Scientist: Our target is an acyl-CoA thioesterase: MSAYETEIQVRFGHVDPAGIVYFPRIYDYIHDVFEQVWEEHVGERYYDLLLEQKIAFPLVKADVDFRSPLRFGEVPSVLVTAFHLGRSSLGLRYVFKIGERVCVDARMTTVCVEADGMKSQEMPDAFRRRFEEILEPEETA

The starting design is a minibinder of 63 residues: HDDDDIELRAAAPAGDFSDDDLARAQALQREAFERGEVVRIRITFHDGLAVVEVFIYPKGDER

Structure prediction before any mutation:
């Protein structure tokens, strides 16, 4: 199955005295990867989307499972899939792994809006088609 | 389904969490890691407010 993949480097300034990443930093990593997905997978720099097309995808819900610590010096891989692709809504799942160890499993729901009024609108087909490429398969019995 | 527990619910303007709150949440997370538990932090946004819910459950119970 297709997924977008990247890496995040955990730096010393991101960890607590025990060497474990401060949990709010995880949300910053997720946002960085979100922008990378737009630029590298969709083909649009996110802020150009806002400035040129007046389209934004503000976050409306975040469910983040912290399953294992991320530590100083680790370089997790981050796999991104779409777990939901609605008329206006886009659910992206971010799985942070060190080898086979899942550290973070995040489900982030955004909504396509017209930036001037922040009113929801249907996601343009060009973007929808790109997210369909990484859409999670239906579960088989 | 009944294995999910809500440990904390709070609402605050986005970005208004104290250093003490952050340290406490980090310590809870570390303790959960040691016990083989998963911490789920759910954030829902409403008109400039973030509603935060924290759930703690054993690994393998939920997907």

Where do they meet?

Colleague: The binder's second strand pairs with a target strand, its Val39, Ile41, Ile43 and Phe45 making backbone hydrogen bonds to the target's Phe66, Val64, Ala62 and Val60. Alongside, the binder's first helix covers target Phe23 and a loop carrying Asp16 and Ile20. All the complexes are computer models, so every binding outcome is a prediction, not a measurement.

Scientist: What does the binder swap Val39→Leu do, in the second strand?

Colleague: The modelled interface improves, and this mutant becomes the parent. Leucine keeps the backbone bond to target Phe66, and its longer side chain now rests against that residue. The added packing may explain the gain, though binder Gln29 loses its own contact with Phe66, and binder Gln26 trades two hydrogen bonds for packing against target Phe23.

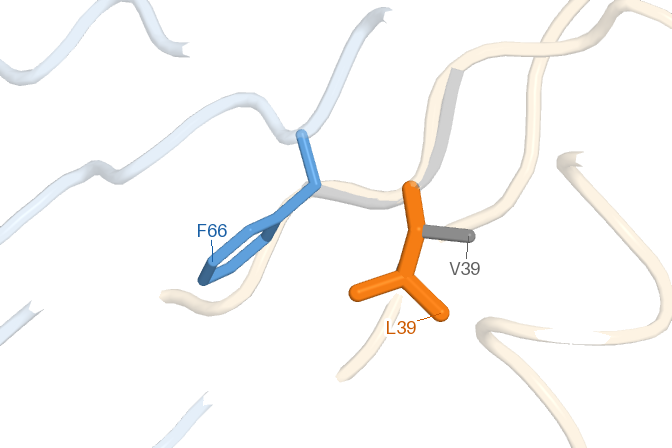
Val39→Leu is shown with the old side chain gray, the new one orange and target Phe66 blue. Only one of the repeated predictions is pictured each time, with dashes for its possible hydrogen bonds; a bond that most other predictions lack is treated as absent in the text.

Scientist: And Phe33→Val in the first helix, together with Val38→Gln in the second strand?

Colleague: The modelled interface deteriorates sharply, so the parent stays. Binder Phe33 lies across the target's Phe66, Ser68 and Pro69, whereas valine reaches just Ile20 and Pro69. Binder Gln38 keeps target Arg67 but lets go of Asp65, which also loses its hydrogen bond from binder Tyr57. Removing the broad aromatic ring is a plausible cause, but neither swap is tested alone.

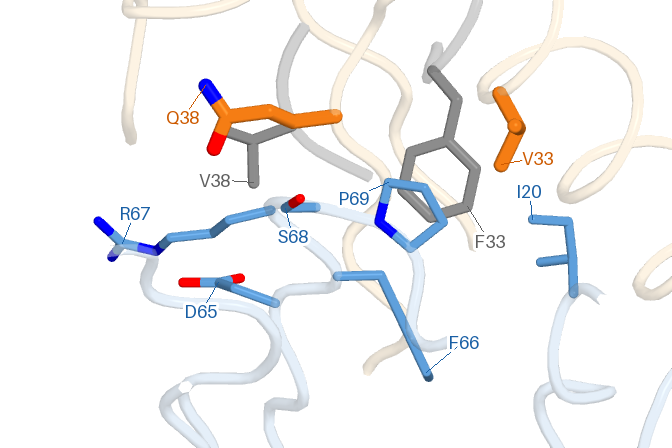
Phe33→Val and Val38→Gln appear with target Ile20 and Asp65 through Pro69.

Scientist: How about Ala50→Ser with Tyr57→Phe, both in the third strand?

Colleague: The prediction hardly moves, and neither is kept. Position 50 has no lasting target contact either way. Phenylalanine lacks the hydroxyl that bonds to target Asp65, which suggests that this bond contributes little.

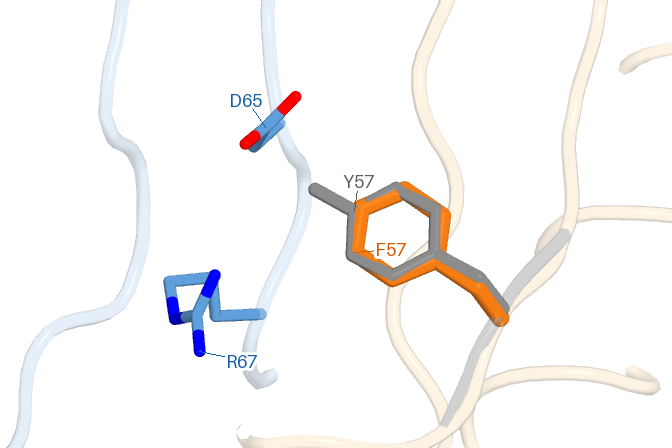
Tyr57→Phe is drawn with target Asp65 and Arg67.

Scientist: What of Glu37→Leu, in the second strand?

Colleague: The modelled interface holds steady, so Glu37 remains. Charged or hydrophobic, this side chain only grazes the target's Phe66 and Arg67.

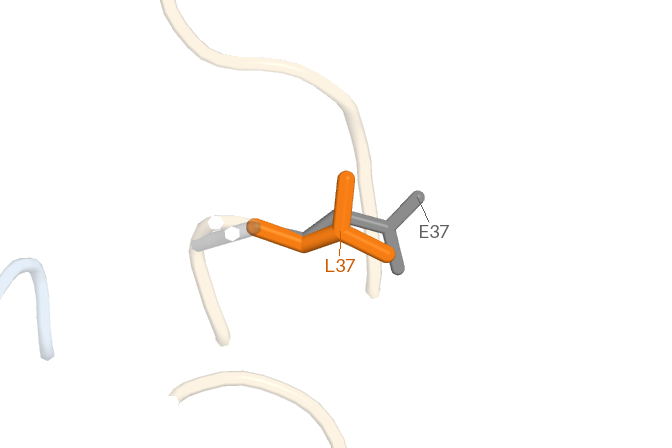
Glu37→Leu is shown with no target residue close enough to draw.

Scientist: Further along that strand, what comes of Arg42→Asn?

Colleague: There is no real change, and the parent stands. Arginine forms a salt bridge with target Asp63, but also lies against target Lys61, another positive charge. Asparagine simply touches Asp63. Losing an attraction and a repulsion together may roughly cancel.

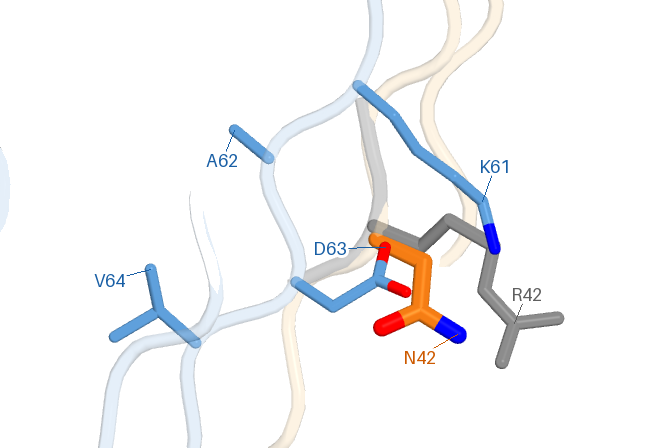
Arg42→Asn appears with target Lys61 through Val64.

Scientist: And nearby, Thr44→Glu?

Colleague: It comes out level with the parent and is not adopted. Glutamate keeps threonine's contact with target Lys61 and adds a salt bridge. Charges must shed some water to pair, which could offset the benefit.

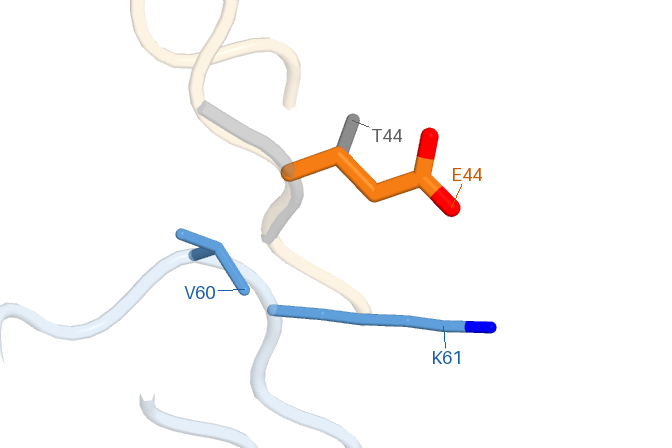
Thr44→Glu is drawn with target Val60 and Lys61.

Scientist: What happens with Arg42→Trp?

Colleague: Here the modelled interface deteriorates, so arginine stays. Tryptophan replaces the salt bridge to target Asp63 with a hydrogen bond and leaves target Lys61, while binder Arg40 picks up a bridge to Asp63. Since asparagine gives up the original bridge harmlessly, the likelier trouble is a bulky ring on this polar patch.

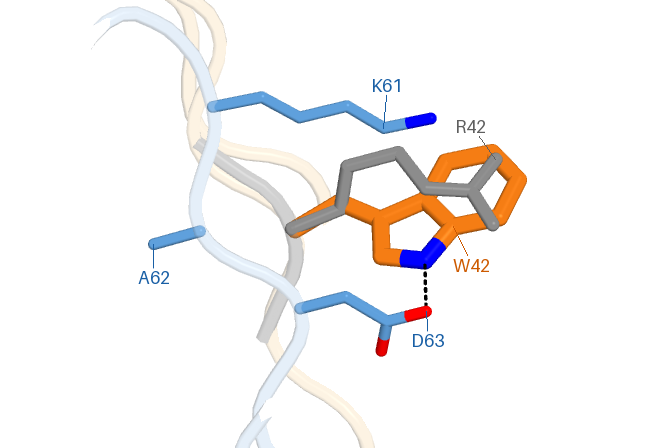
Arg42→Trp is shown with target Lys61, Ala62 and Asp63.

Scientist: Suppose Gln26→Ile in the first helix comes with Leu39→Tyr.

Colleague: With that pair the modelled interface deteriorates, and both are dropped. Isoleucine touches target Tyr22 and Phe23, as glutamine does in the parent. Tyrosine retains the contacts with target Phe66 and adds Phe23, which binder Gln29 now also engages. These added contacts don't explain the decline, and the blame can't be divided.

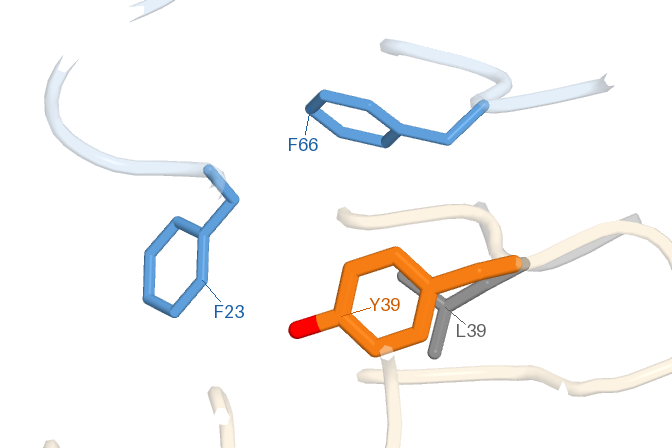
Leu39→Tyr appears with target Phe23 and Phe66.

Scientist: What about Gln29→Ile, in the first helix?

Colleague: The modelled interface improves, giving a new parent. Glutamine only brushes the target's Val21, Phe23 and Phe66, while isoleucine settles against both phenylalanines. A branched hydrocarbon probably suits that aromatic surface better than an amide does. Nearby, binder Gln26 regains hydrogen bonds to target Asp16 and the Val21 backbone, and binder Arg30 forms a salt bridge with Asp16. In exchange, binder Gln26 and Leu39 stop packing against target Phe23 and Phe66, respectively.

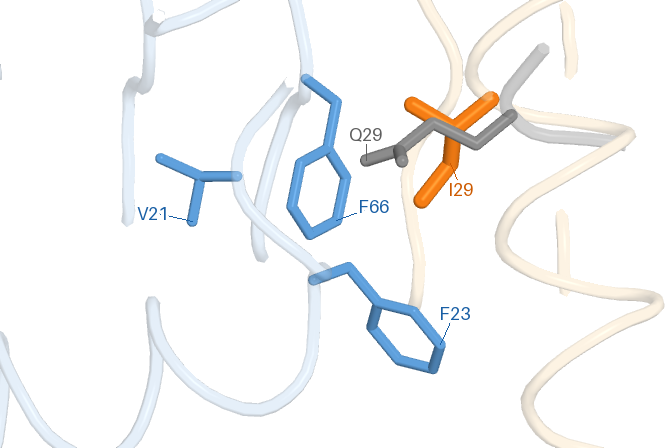
Gln29→Ile is drawn with target Val21, Phe23 and Phe66.

Scientist: And Leu39→Val combined with Val52→Met in the third strand?

Colleague: Again the modelled interface improves, and both swaps carry forward. Methionine reaches target Phe23, where binder Val52 has no stable contact, and position 39 keeps its backbone bond to target Phe66. Fuller coverage of Phe23 is a reasonable explanation, though the return to valine could contribute too.

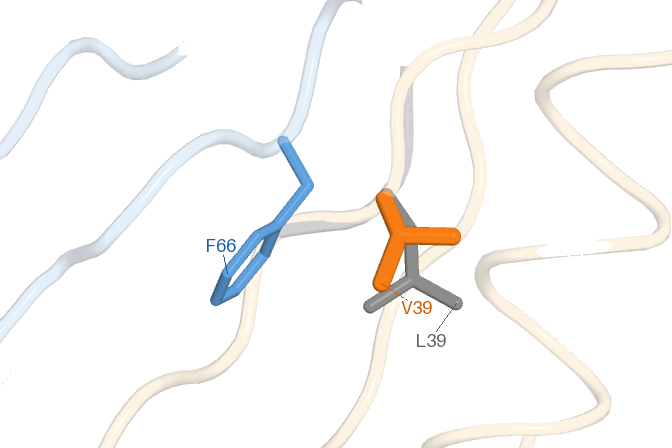
Leu39→Val is shown with target Phe66.

Scientist: How does Ala25→Trp in the first helix fare alongside Arg42→Lys?

Colleague: The modelled interface deteriorates, leaving the parent in place. Tryptophan touches target Phe23 as alanine does, but binder Met52 loses that contact, perhaps through crowding. Lysine touches target Asp63 without arginine's salt bridge. Binder Phe33 also comes away from target Ile20, and binder Arg40 from Asp63. Either swap could be responsible.

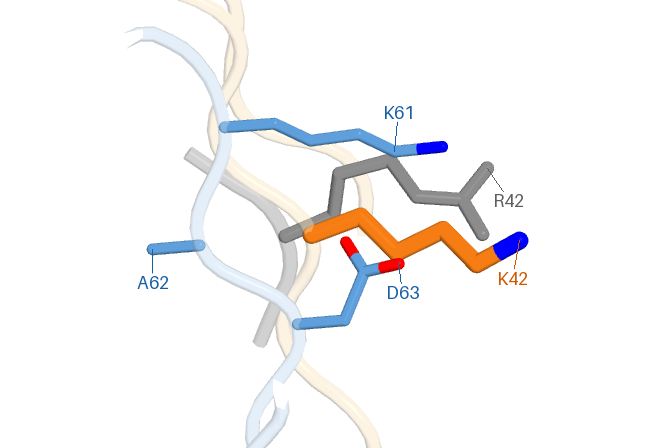
Arg42→Lys appears with target Lys61, Ala62 and Asp63.

Scientist: What does Arg63→Tyr do, at the binder's C-terminus?

Colleague: The prediction is much the same, and arginine is retained. Neither side chain stays in contact with the target, so there is probably little to alter.

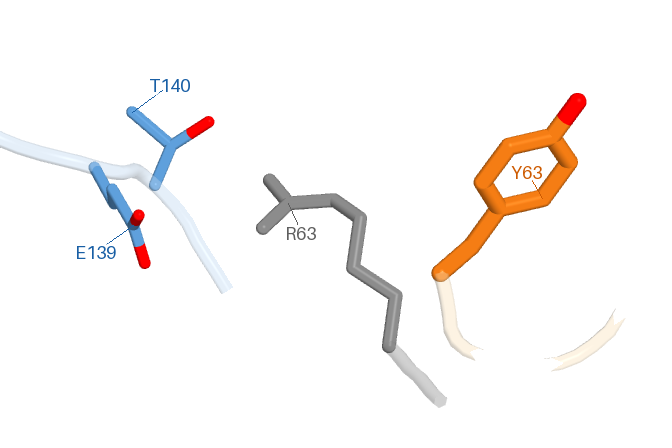
Arg63→Tyr is drawn with target Glu139 and Thr140.

Scientist: And Ile56→Val, in the third strand?

Colleague: The modelled interface is essentially unchanged, so the swap is set aside. It trims one carbon from a side chain that has no persistent target contact in either form.

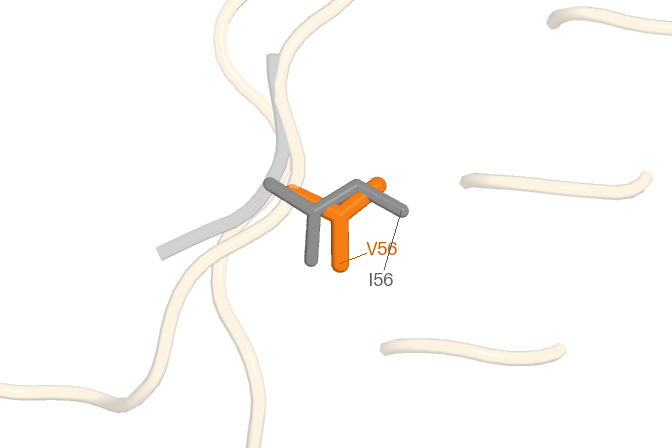
Ile56→Val is shown with no target residue near enough to include.

Scientist: Back in the first helix, what about Gln26→Lys?

Colleague: This mutant roughly ties with the parent, which stays. Glutamine's hydrogen bonds to target Asp16 and the backbone of Val21 and Phe23 give way to a salt bridge with Asp16 and wider packing. Meanwhile binder Leu22 and Met52 lose target Phe23, and binder Phe33 loses target Ile20. Gains and losses seem to balance.

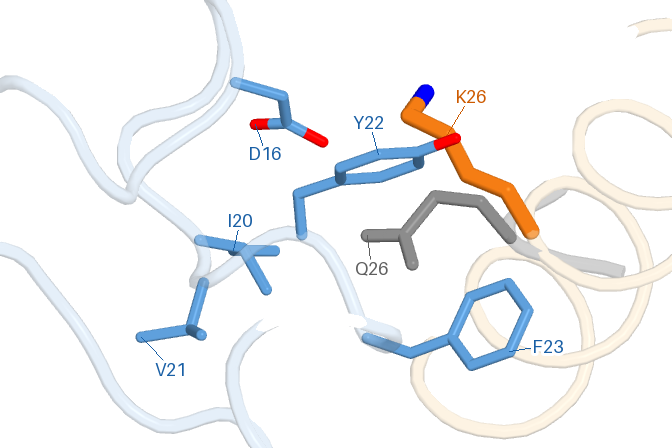
Gln26→Lys appears with target Asp16 and Ile20 through Phe23.

Scientist: What follows from Glu62→Asp, in the binder's tail?

Colleague: Little changes, and glutamate remains. Both acids form a salt bridge with target Arg67, so the shorter reach appears sufficient.

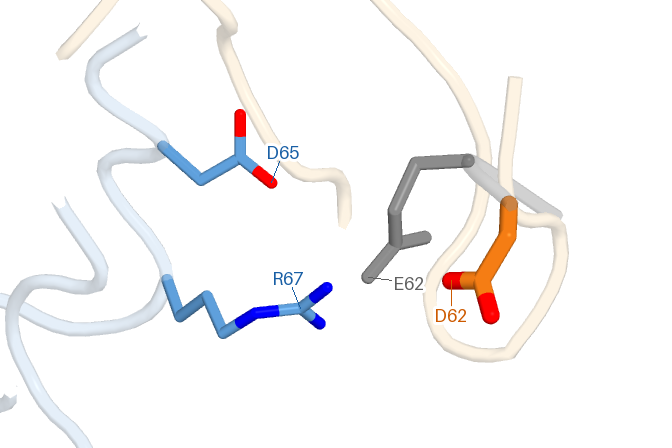
Glu62→Asp is drawn with target Asp65 and Arg67.

Scientist: And Val38→Ile, in the second strand?

Colleague: The modelled interface neither improves nor deteriorates appreciably, so valine stays. Both residues lean on target Asp65 and Arg67, and the extra carbon finds no new partner.

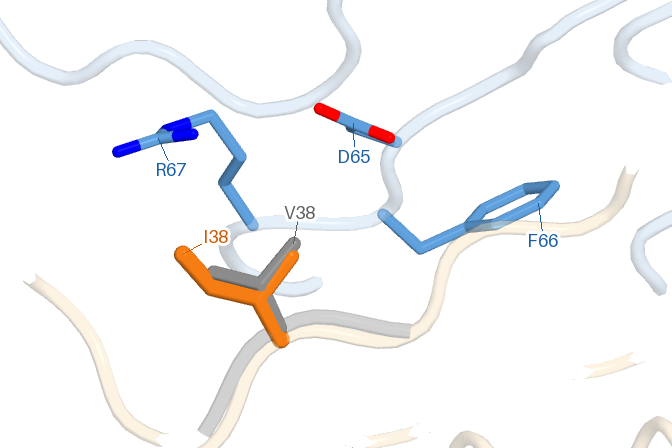
Val38→Ile is shown with target Asp65, Phe66 and Arg67.

Scientist: Which design is best overall?

Colleague: The one carrying Gln29→Ile and Val52→Met, with position 39 back at its original valine. Its modelled interface improves greatly over the start and is predicted with confidence. Its sequence is: HDDDDIELRAAAPAGDFSDDDLARAQALIREAFERGEVVRIRITFHDGLAVMEVFIYPKGDER

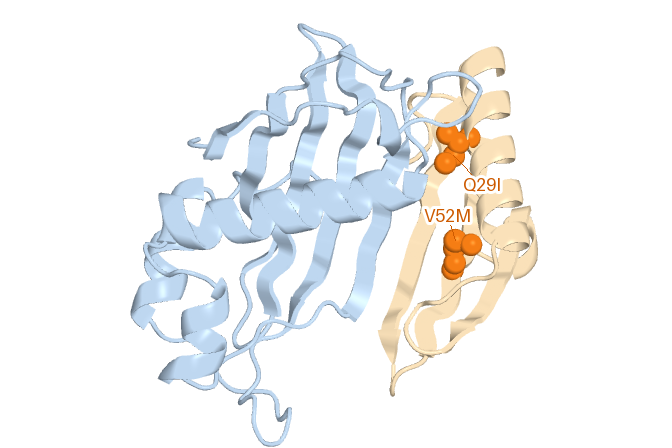
The whole final complex has the target in pale blue and the binder in pale orange, with the side chains from Gln29→Ile and Val52→Met as orange spheres.

Scientist: So what does this target want from a binder?

Colleague: The predictions favor a paired strand with hydrophobic cover beside it. Binder positions 39, 41, 43 and 45 supply the backbone bonds. Around the target's Phe23 and Phe66, the best design places nonpolar side chains from Leu22, Ala25, Ile29, Ile41 and Met52. The evidence is clearest for isoleucine at 29, while the long, flexible methionine at 52 is supported only as part of a pair. The models also favor keeping an aromatic ring at binder position 33, valine or leucine at 39 depending on its neighbors, and polar or positive groups at 26 and 30 facing target Asp16.

They disfavor tryptophan at binder position 42 and three combinations: Ile26 with Tyr39, Trp25 with Lys42, and above all Val33 with Gln38. An extra salt bridge to target Lys61 brings no predicted gain, nor do the swaps at positions that remain out of contact. The expected benefit lies in fitting moderately sized hydrophobic side chains against the target's two phenylalanines while keeping the strand paired.